# Editing a nanobody against a TusA family sulfurtransferase

The surface this nanobody covers is mostly helical, a patch where proline, phenylalanine, valine and leucine lie beside charged and polar side chains. It belongs to a sulfurtransferase TusA family protein from Gammaproteobacteria.

Target sequence: MSAPIREFDVSGVAAPFYVLRAKQVLDQMAVGQILALTTDAPHAPREIRSLVEHLGHQLVSGEATGGSHRFMIRRL

Starting nanobody: QVQLVESGGGLVQPGGSLRLSCAASGFKDDSILSGWFRQDPGKEREFVAALSSFPSIQAYADSVKGRFTISRDNAKNTLYLQMNNPKPEDTAVYYCARLRRLPRGGFSPESFYWGQGTQVTVSS

Backbone model:
Amino acid sequence: MSAPIREFDVSGVAAPFYVLRAKQVLDQMAVGQILALTTDAPHAPREIRSLVEHLGHQLVSGEATGGSHRFMIRRL
Amino acid sequence: QVQLVESGGGLVQPGGSLRLSCAASGFKDDSILSGWFRQDPGKEREFVAALSSFPSIQAYADSVKGRFTISRDNAKNTLYLQMNNPKPEDTAVYYCARLRRLPRGGFSPESFYWGQGTQVTVSS
């Protein structure tokens, strides 16, 4: 079985708070688990990439649709 | 013992400028998140601006965006709020805030260390 996906929707939460919430969830996850993060923060691609690189995790994918962003982040 | 001390408040004319300072002492670690809130009598504290450390992100309430700037001098362990083009509706007690630790749930006033506040009055 692949690692379970943890869904986390932080739409309506502005930067930097949504980034800190994402960090909090990632810190609680087991190595290899994937976080599916949803946010409507306008600069989310840059901010999430920066967070993931700083923490040493993996940004698996990112998609944008209609002002919303969805990221798949692997906890390393 | 940790402490946050605000200074720089006072009376300012519309269109002028004022810089608030928040000196931090007694903290062993760098701040994850610091910010400014403000409060009118009888109302809840209102978010004004925040500065995170990693990633480094500045954030502003819509009502102050483009007019206020948050910054930090790490050598002095001091957080600033530069208030340009203030308006009468910016009149409030301004509080410095520093995140204690990331809470398990949502953020609440108990999630932060607070200063005692500094009054800013923008004349009409």

Numbering runs sequentially along each chain and follows no antibody scheme. All structures and outcomes here are computed from models of the interface, and none is measured.

At the start, the binder's CDR1 and framework F47 meet target F17 and L20, while CDR2 stretches from target P16 to H54. CDR3 touches target F17 and L20, and its backbone hydrogen-bonds to R21 and Q24. Each step edits the binder and is compared with the current lead, the best design so far.

## Step 1: L33F+F54L

What is the expected effect of L33F+F54L on binding?

Prediction: Binding is expected to weaken.

In the starting binder, L33 of CDR1 rests on target F17 and L20, and F54 of CDR2 on target K23 and H54. The variant has no reliable pose. A ring at 33 may crowd its neighbours, but the two edits cannot be separated.

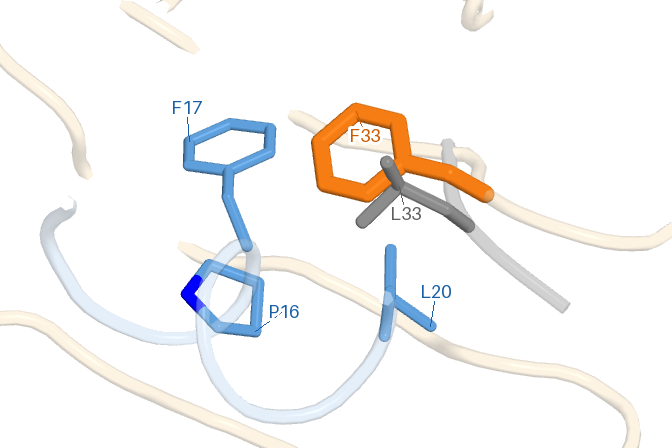
L33F beside target P16, F17 and L20, with the old side chain gray, the new one orange and target residues blue. Here and below, any dashes link polar atoms that lie close in one sampled model; the text counts only contacts that most of the models share.

## Step 2: S52L+P55V+L102S+G105D

Which binds more tightly, S52L+P55V+L102S+G105D or the current lead?

Prediction: The variant, which becomes the current lead.

Binder S52 touches only target P16, whereas leucine also reaches V19 and L20. Position 55 keeps target S50 and trades V19 and L51 for H54. In CDR3, position 102 gives up target L20, and 105 loses its backbone hydrogen bond to R21. Fuller nonpolar burial at 52 plausibly outweighs these losses, though no edit is isolated.

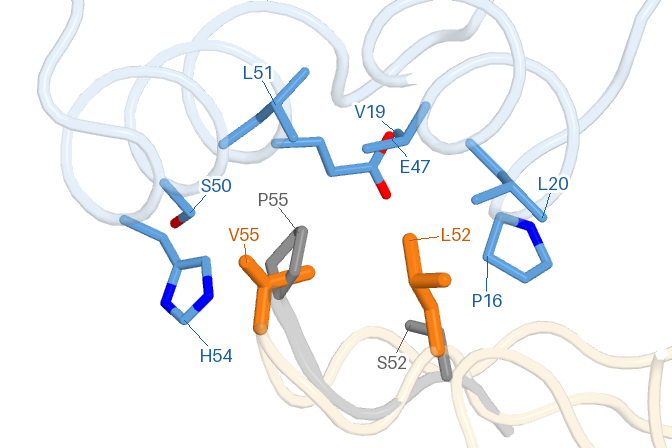
P55V and S52L among target P16, V19, L20, S50, L51 and H54.

## Step 3: I32R+L33Y+L52V+A59V

Is binding preserved with I32R+L33Y+L52V+A59V?

Prediction: No, it is greatly reduced.

In the lead, all four positions lie against the nonpolar target stretch from P16 to L20. The model cannot place the variant with confidence. Charge at 32, extra bulk at 33 and 59, or shorter reach at 52 could each disturb that fit.

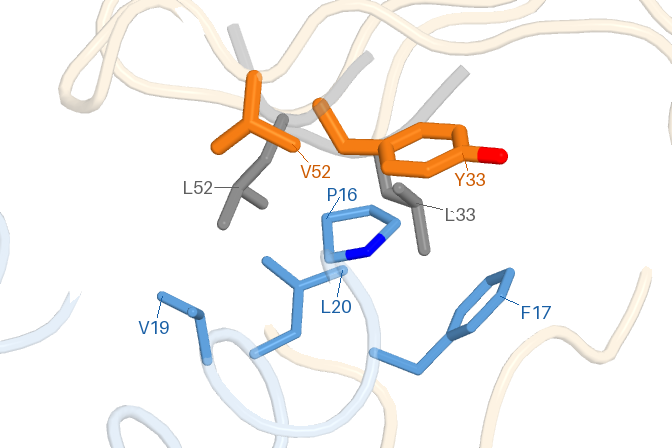
L33Y and L52V near target P16, F17, V19 and L20.

## Step 4: L52V+I57L+F107Y

How should L52V+I57L+F107Y rank against the current lead?

Prediction: Below it.

Binder I57 sits on target P16, V19 and E47, and F107 of CDR3 on target F17, L20 and R21. No dependable pose emerges. These edits look conservative, but shortening 52, moving a branch at 57 and adding a hydroxyl at 107 may matter on a closely fitted surface.

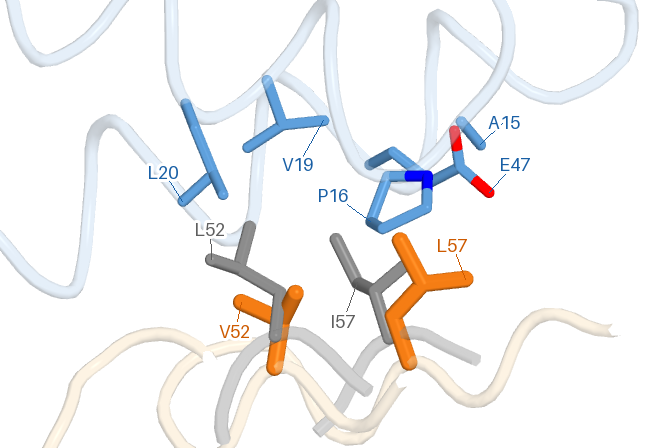
I57L and L52V beside target P16, V19, L20 and E47.

## Step 5: I32V+P103L+F107I

In the model, does I32V+P103L+F107I tighten or loosen the complex?

Prediction: Neither; it is about the same, and the lead stays.

Binder V32 keeps its contact with target L20. Proline 103 only grazes target Q24, while leucine makes a backbone hydrogen bond to it and reaches L20. Isoleucine at 107 retains target F17 but gives up L20 and R21. Gains and losses may cancel.

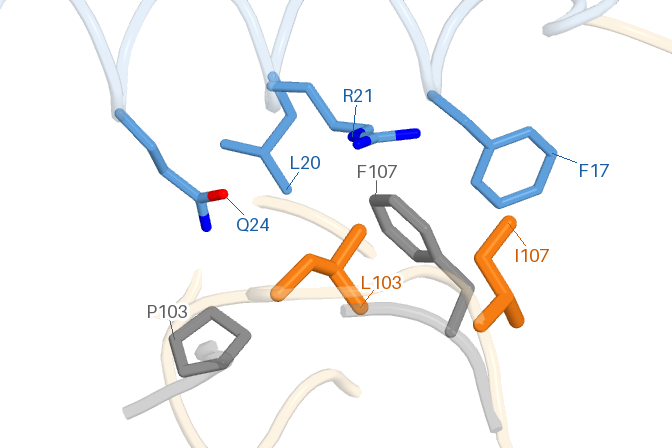
F107I and P103L with target F17, L20, R21 and Q24.

## Step 6: V55Y+L99E+F107I

What should V55Y+L99E+F107I do to binding?

Prediction: Little effect is expected, so the lead is kept.

The binder shifts. Its Y55 meets target E47 and S50, leaving H54, and I107 lacks the ring's contact with target R21. Binder E99 forms a salt bridge with target K23 but also approaches target D27, whose like charge may offset the attraction.

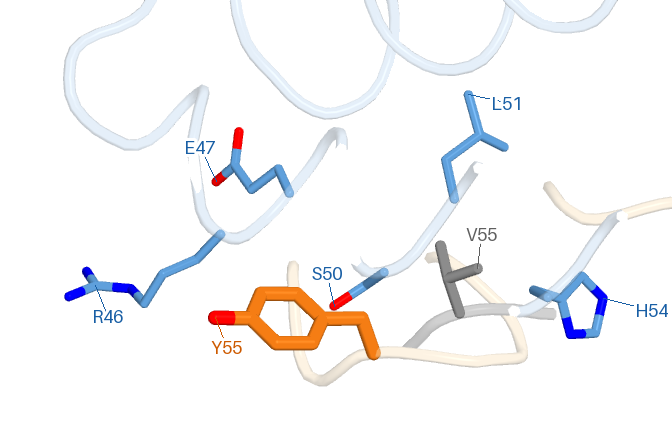
V55Y near target E47, S50, L51 and H54.

## Step 7: L52F+F54L+A59G

Of L52F+F54L+A59G and the current lead, which holds the target more tightly?

Prediction: The variant, by a wide margin; it is the new lead.

Binder F52 keeps target P16, V19 and L20 and adds L51, which position 54 relinquishes while staying on K23 and H54. Glycine at 59 only brushes target A15 and P16, and the lost methyl may let CDR2 settle more closely. F54L also appeared in step 1, so it is evidently tolerated in this setting.

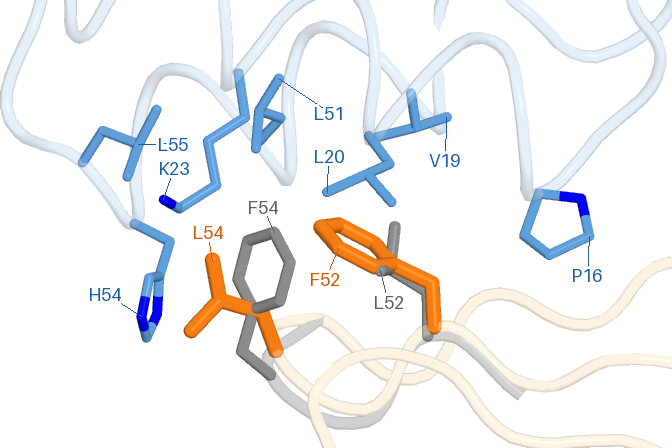
L52F and F54L among target P16, V19, L20, K23, L51 and H54.

## Step 8: F52L+P103D

Does binding survive F52L+P103D?

Prediction: It is preserved and improved, and both edits are carried forward.

Back as leucine, binder 52 loses target L51 but holds P16, V19 and L20. Aspartate at 103, like proline, hardly touches target Q24. The contacts do not explain the gain, but the ring at 52 appears dispensable.

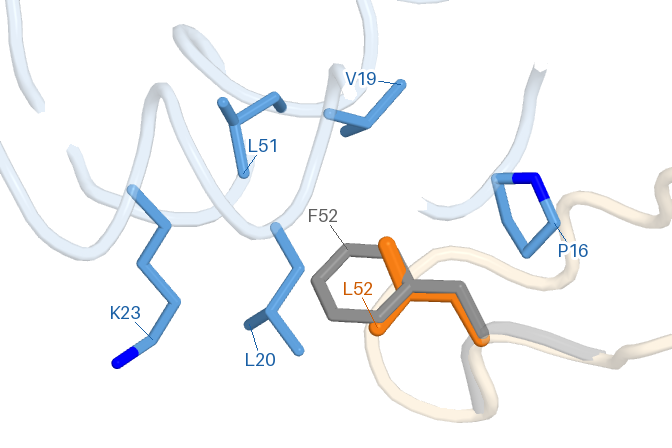
F52L with target P16, V19, L20, K23 and L51.

## Step 9: G59S+S102T+R104G+F107I

Where does G59S+S102T+R104G+F107I rank beside the current lead?

Prediction: Far below it.

Binder S59 hydrogen-bonds to the backbone of target A15, and T102 and G104 make backbone hydrogen bonds with target Q24. Yet binder I107, L33 and L52 all lose target L20. The new polar contacts seem poor compensation for that nonpolar packing.

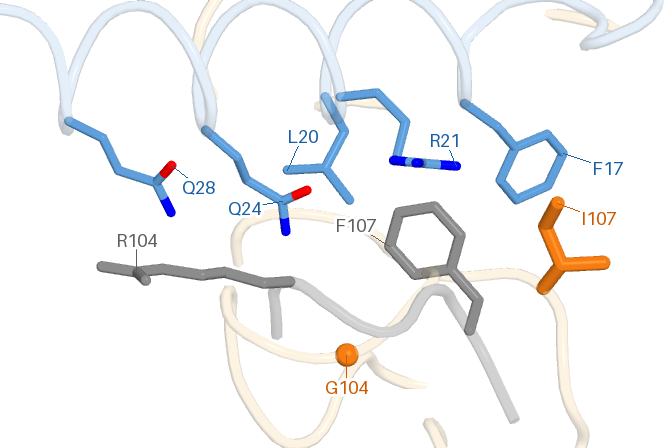
F107I and R104G near target F17, L20, R21 and Q24.

## Step 10: I32M+V55I+S102Q+R104L

Does I32M+V55I+S102Q+R104L make the modelled complex tighter or looser?

Prediction: Much looser.

Binder I55 adds target L51, and L104 settles on target Q24, which arginine only skimmed. Neither M32 nor Q102 makes a lasting contact. These contacts leave the drop unexplained; more touching need not mean a better fit.

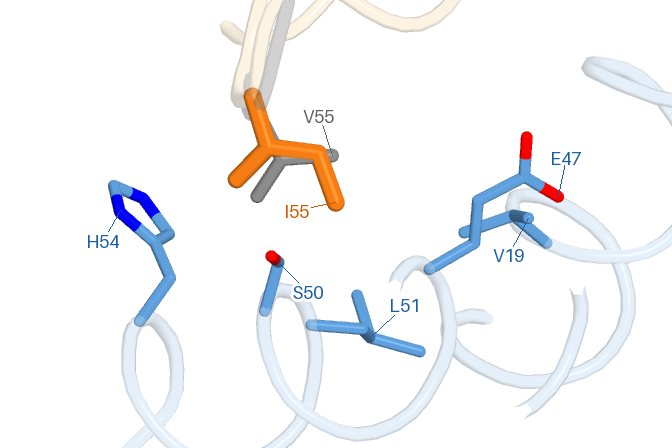
V55I beside target S50, L51 and H54.

## Step 11: L54Y+V55S+G59F+D103H

How is L54Y+V55S+G59F+D103H expected to affect binding?

Prediction: It should diminish binding sharply.

Binder Y54 leaves target K23 for S50 and L51, S55 loses target H54, and H103 has no steady partner. Binder F59 lies across target A15, P16 and E47. The pose moves, perhaps to accommodate that ring, taking binder L33 and A50 off target F17 and L52 off P16.

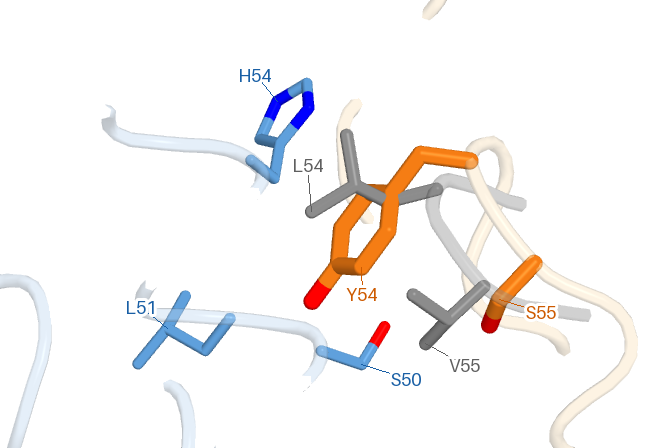
L54Y and V55S near target S50, L51 and H54, with the old binder laid onto the new pose.

## Step 12: A50S+L52Q

Which is the tighter binder, A50S+L52Q or the current lead?

Prediction: The lead, by far.

Binder A50 lies on target P16 and F17, and L52 on P16, V19 and L20. The variant's position is uncertain. Both edits bring polar groups to a surface with few hydrogen-bond partners, probably making them costly to bury.

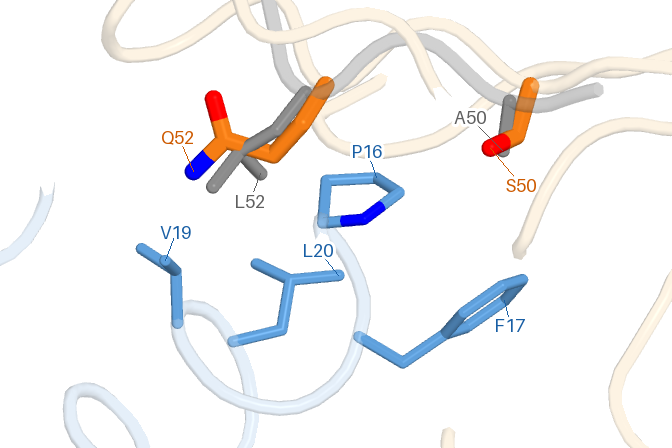
L52Q and A50S facing target P16, F17, V19 and L20.

## Step 13: L54S+R104N+F107L

Is binding maintained with L54S+R104N+F107L?

Prediction: No, it is reduced.

Binder S54 keeps target H54 but loses K23, and neighbouring V55 loses target S50. Binder L107 holds only target F17. A backbone hydrogen bond from N104 to target Q24 apparently cannot make up for the thinner packing.

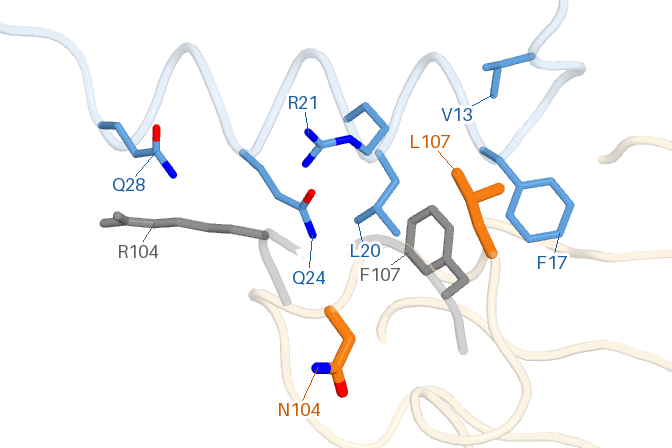
F107L and R104N with target F17, L20, R21 and Q24.

## Step 14: L54Y+G59Y+L99M+R104L

How does L54Y+G59Y+L99M+R104L place against the current lead?

Prediction: Far below it.

In the lead, binder 59, 99 and 104 touch the target only lightly, while L54 rests on target K23 and H54. The variant yields no trustworthy pose. As in step 11, rings enter at both 54 and 59, suggesting crowding without showing where.

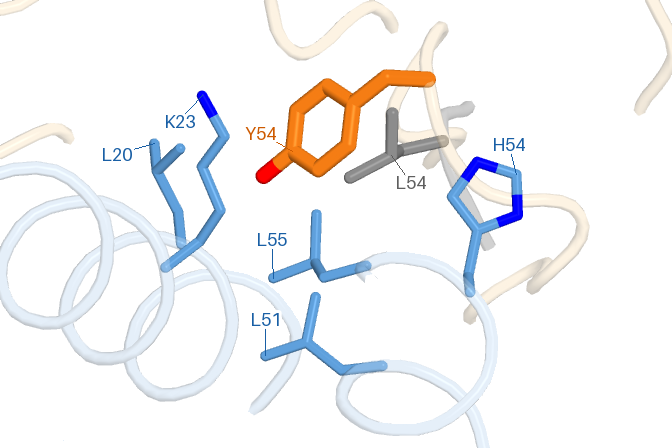
L54Y near target L20, K23, L51 and H54.

## Step 15: A50P+V55I+I57N+R104Y

Does the computed complex tighten or loosen with A50P+V55I+I57N+R104Y?

Prediction: It loosens greatly.

The model finds no convincing arrangement. Proline at binder 50 could distort the strand beneath target P16 and F17, while asparagine at 57 makes a contact with target P16 and V19 polar. The edits at 55 and 104 may also contribute.

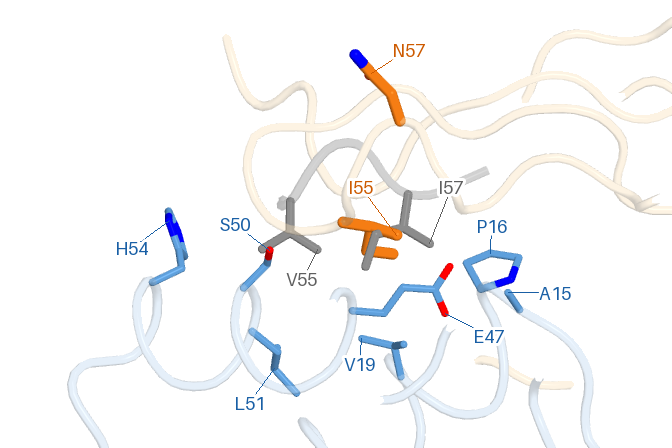
V55I and I57N among target P16, V19, E47, S50 and H54.

## Step 16: L33F+L52P

What effect on binding is expected from L33F+L52P?

Prediction: A large loss.

These two binder leucines together cover target P16, F17, V19 and L20, and without them the pose is unreliable. Proline lacks leucine's reach and constrains the backbone, and phenylalanine may again be too bulky at 33.

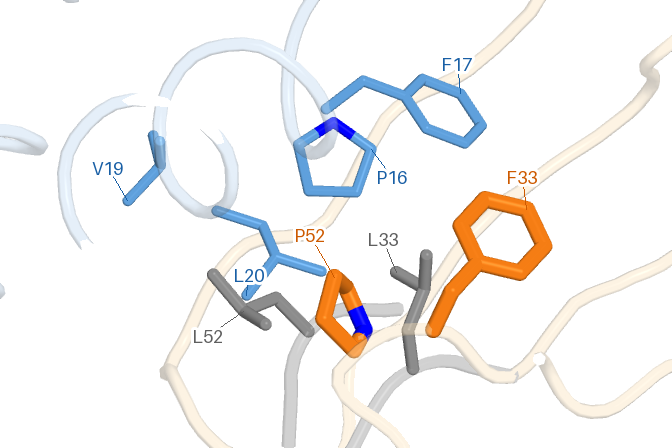
L33F and L52P near target P16, F17, V19 and L20, with the variant laid onto the earlier design's pose.

## Step 17: A50L+L54A+L99P+D103G

Does A50L+L54A+L99P+D103G or the current lead bind more tightly?

Prediction: The lead, by a large margin.

Binder L50 extends to target L20, and P99 meets target L20 and K23, but A54 leaves K23 and H54, and G103 only grazes target Q28. The binder shifts, pulling L33 off target F17 and L52 off P16 and L20. The larger residue at 50 may displace its neighbours.

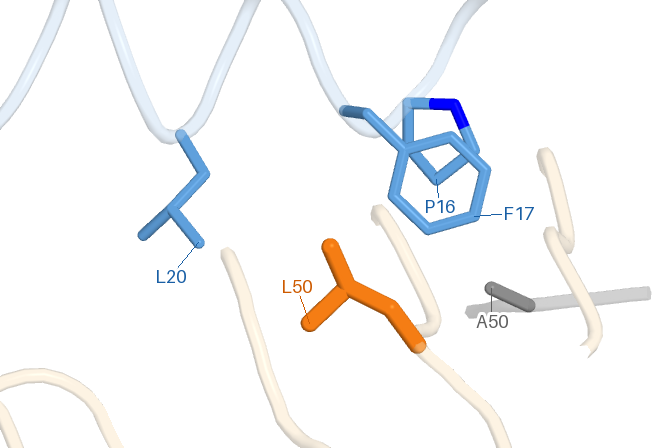
A50L against target P16, F17 and L20.

## Step 18: G59A+R104S

Does G59A+R104S preserve binding?

Prediction: No, it falls steeply.

Alanine at binder 59 is, like glycine, only just in contact, while position 104 moves from target Q24 to F17. Binder D105 gains a salt bridge with target R21, but F47 and A50 lose target F17, and L33 loses L20. The methyl may alter the seating, or the arginine may have supported CDR3's shape.

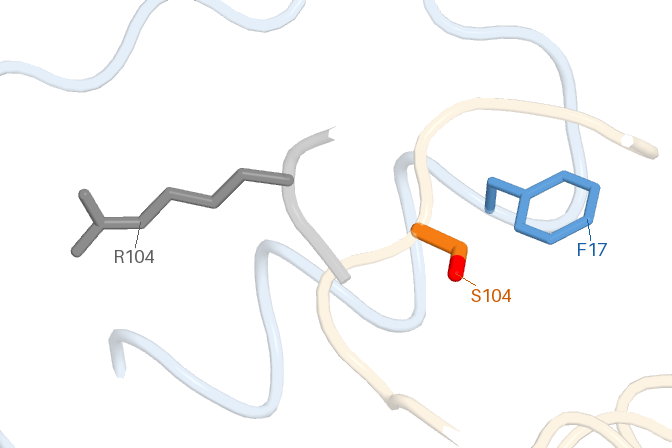
R104S beside target F17, with the old binder laid onto the new pose.

## Step 19: L52K+L54I

How should L52K+L54I rank relative to the current lead?

Prediction: Far below it.

No pose can be assigned with confidence. Lysine at binder 52 would bring a charge to target P16, V19 and L20, a likely penalty. Isoleucine's different branching at 54 could also disturb the contact with target K23 and H54.

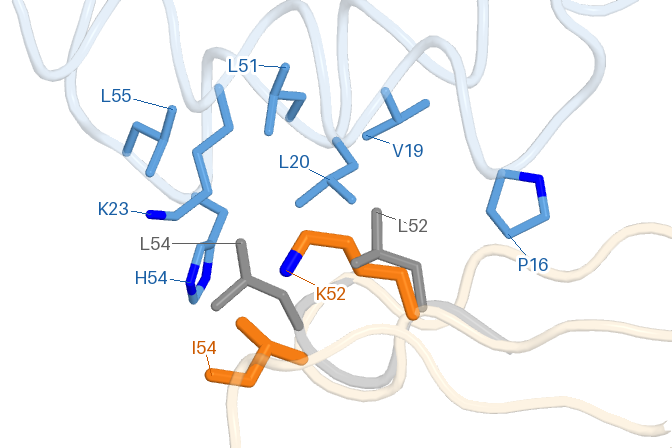
L52K and L54I among target P16, V19, L20, K23 and H54.

## What this target wants from a binder

The best design is the lead from step 8, carrying S52L+F54L+P55V+A59G+L102S+P103D+G105D. It is predicted to bind far better than the start, with a confidently modelled interface.

Final nanobody: QVQLVESGGGLVQPGGSLRLSCAASGFKDDSILSGWFRQDPGKEREFVAALLSLVSIQGYADSVKGRFTISRDNAKNTLYLQMNNPKPEDTAVYYCARLRRSDRDGFSPESFYWGQGTQVTVSS

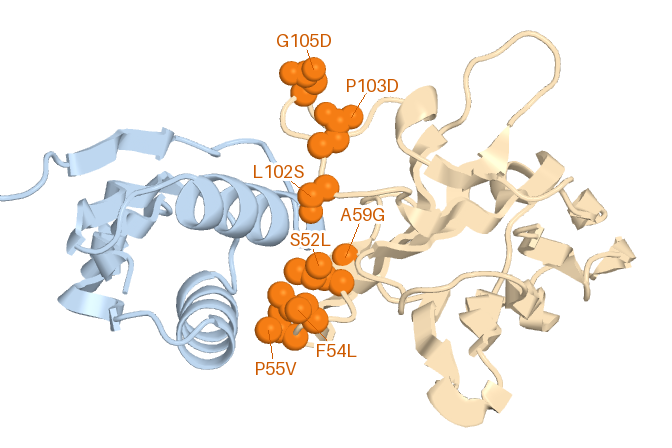
The final complex, with the target pale blue, the binder pale orange and side chains that differ from the start as orange spheres.

The predictions favor close nonpolar coverage of target P16, F17, V19 and L20. On the binder, that means leucine at 33, phenylalanine at 47, a small alanine at 50, isoleucine at 57 and a sizeable hydrophobic residue at 52, where leucine and phenylalanine both appear in improved designs. Phenylalanine at 107 spans target F17, L20 and R21, although isoleucine appears in two variants level with their lead. Binder L54 and V55 extend the contact to target K23, S50 and H54.

The models also favor keeping binder G59 and R104 despite their slight contacts, since every variant replacing either ranks lower. They disfavor rings at 33, bulk at 50 or 59, and charged, polar or proline replacements in the nonpolar centre, and they do not reward hydrogen bonds or salt bridges gained at the expense of central packing. Because the edits came in groups, each preference remains an inference.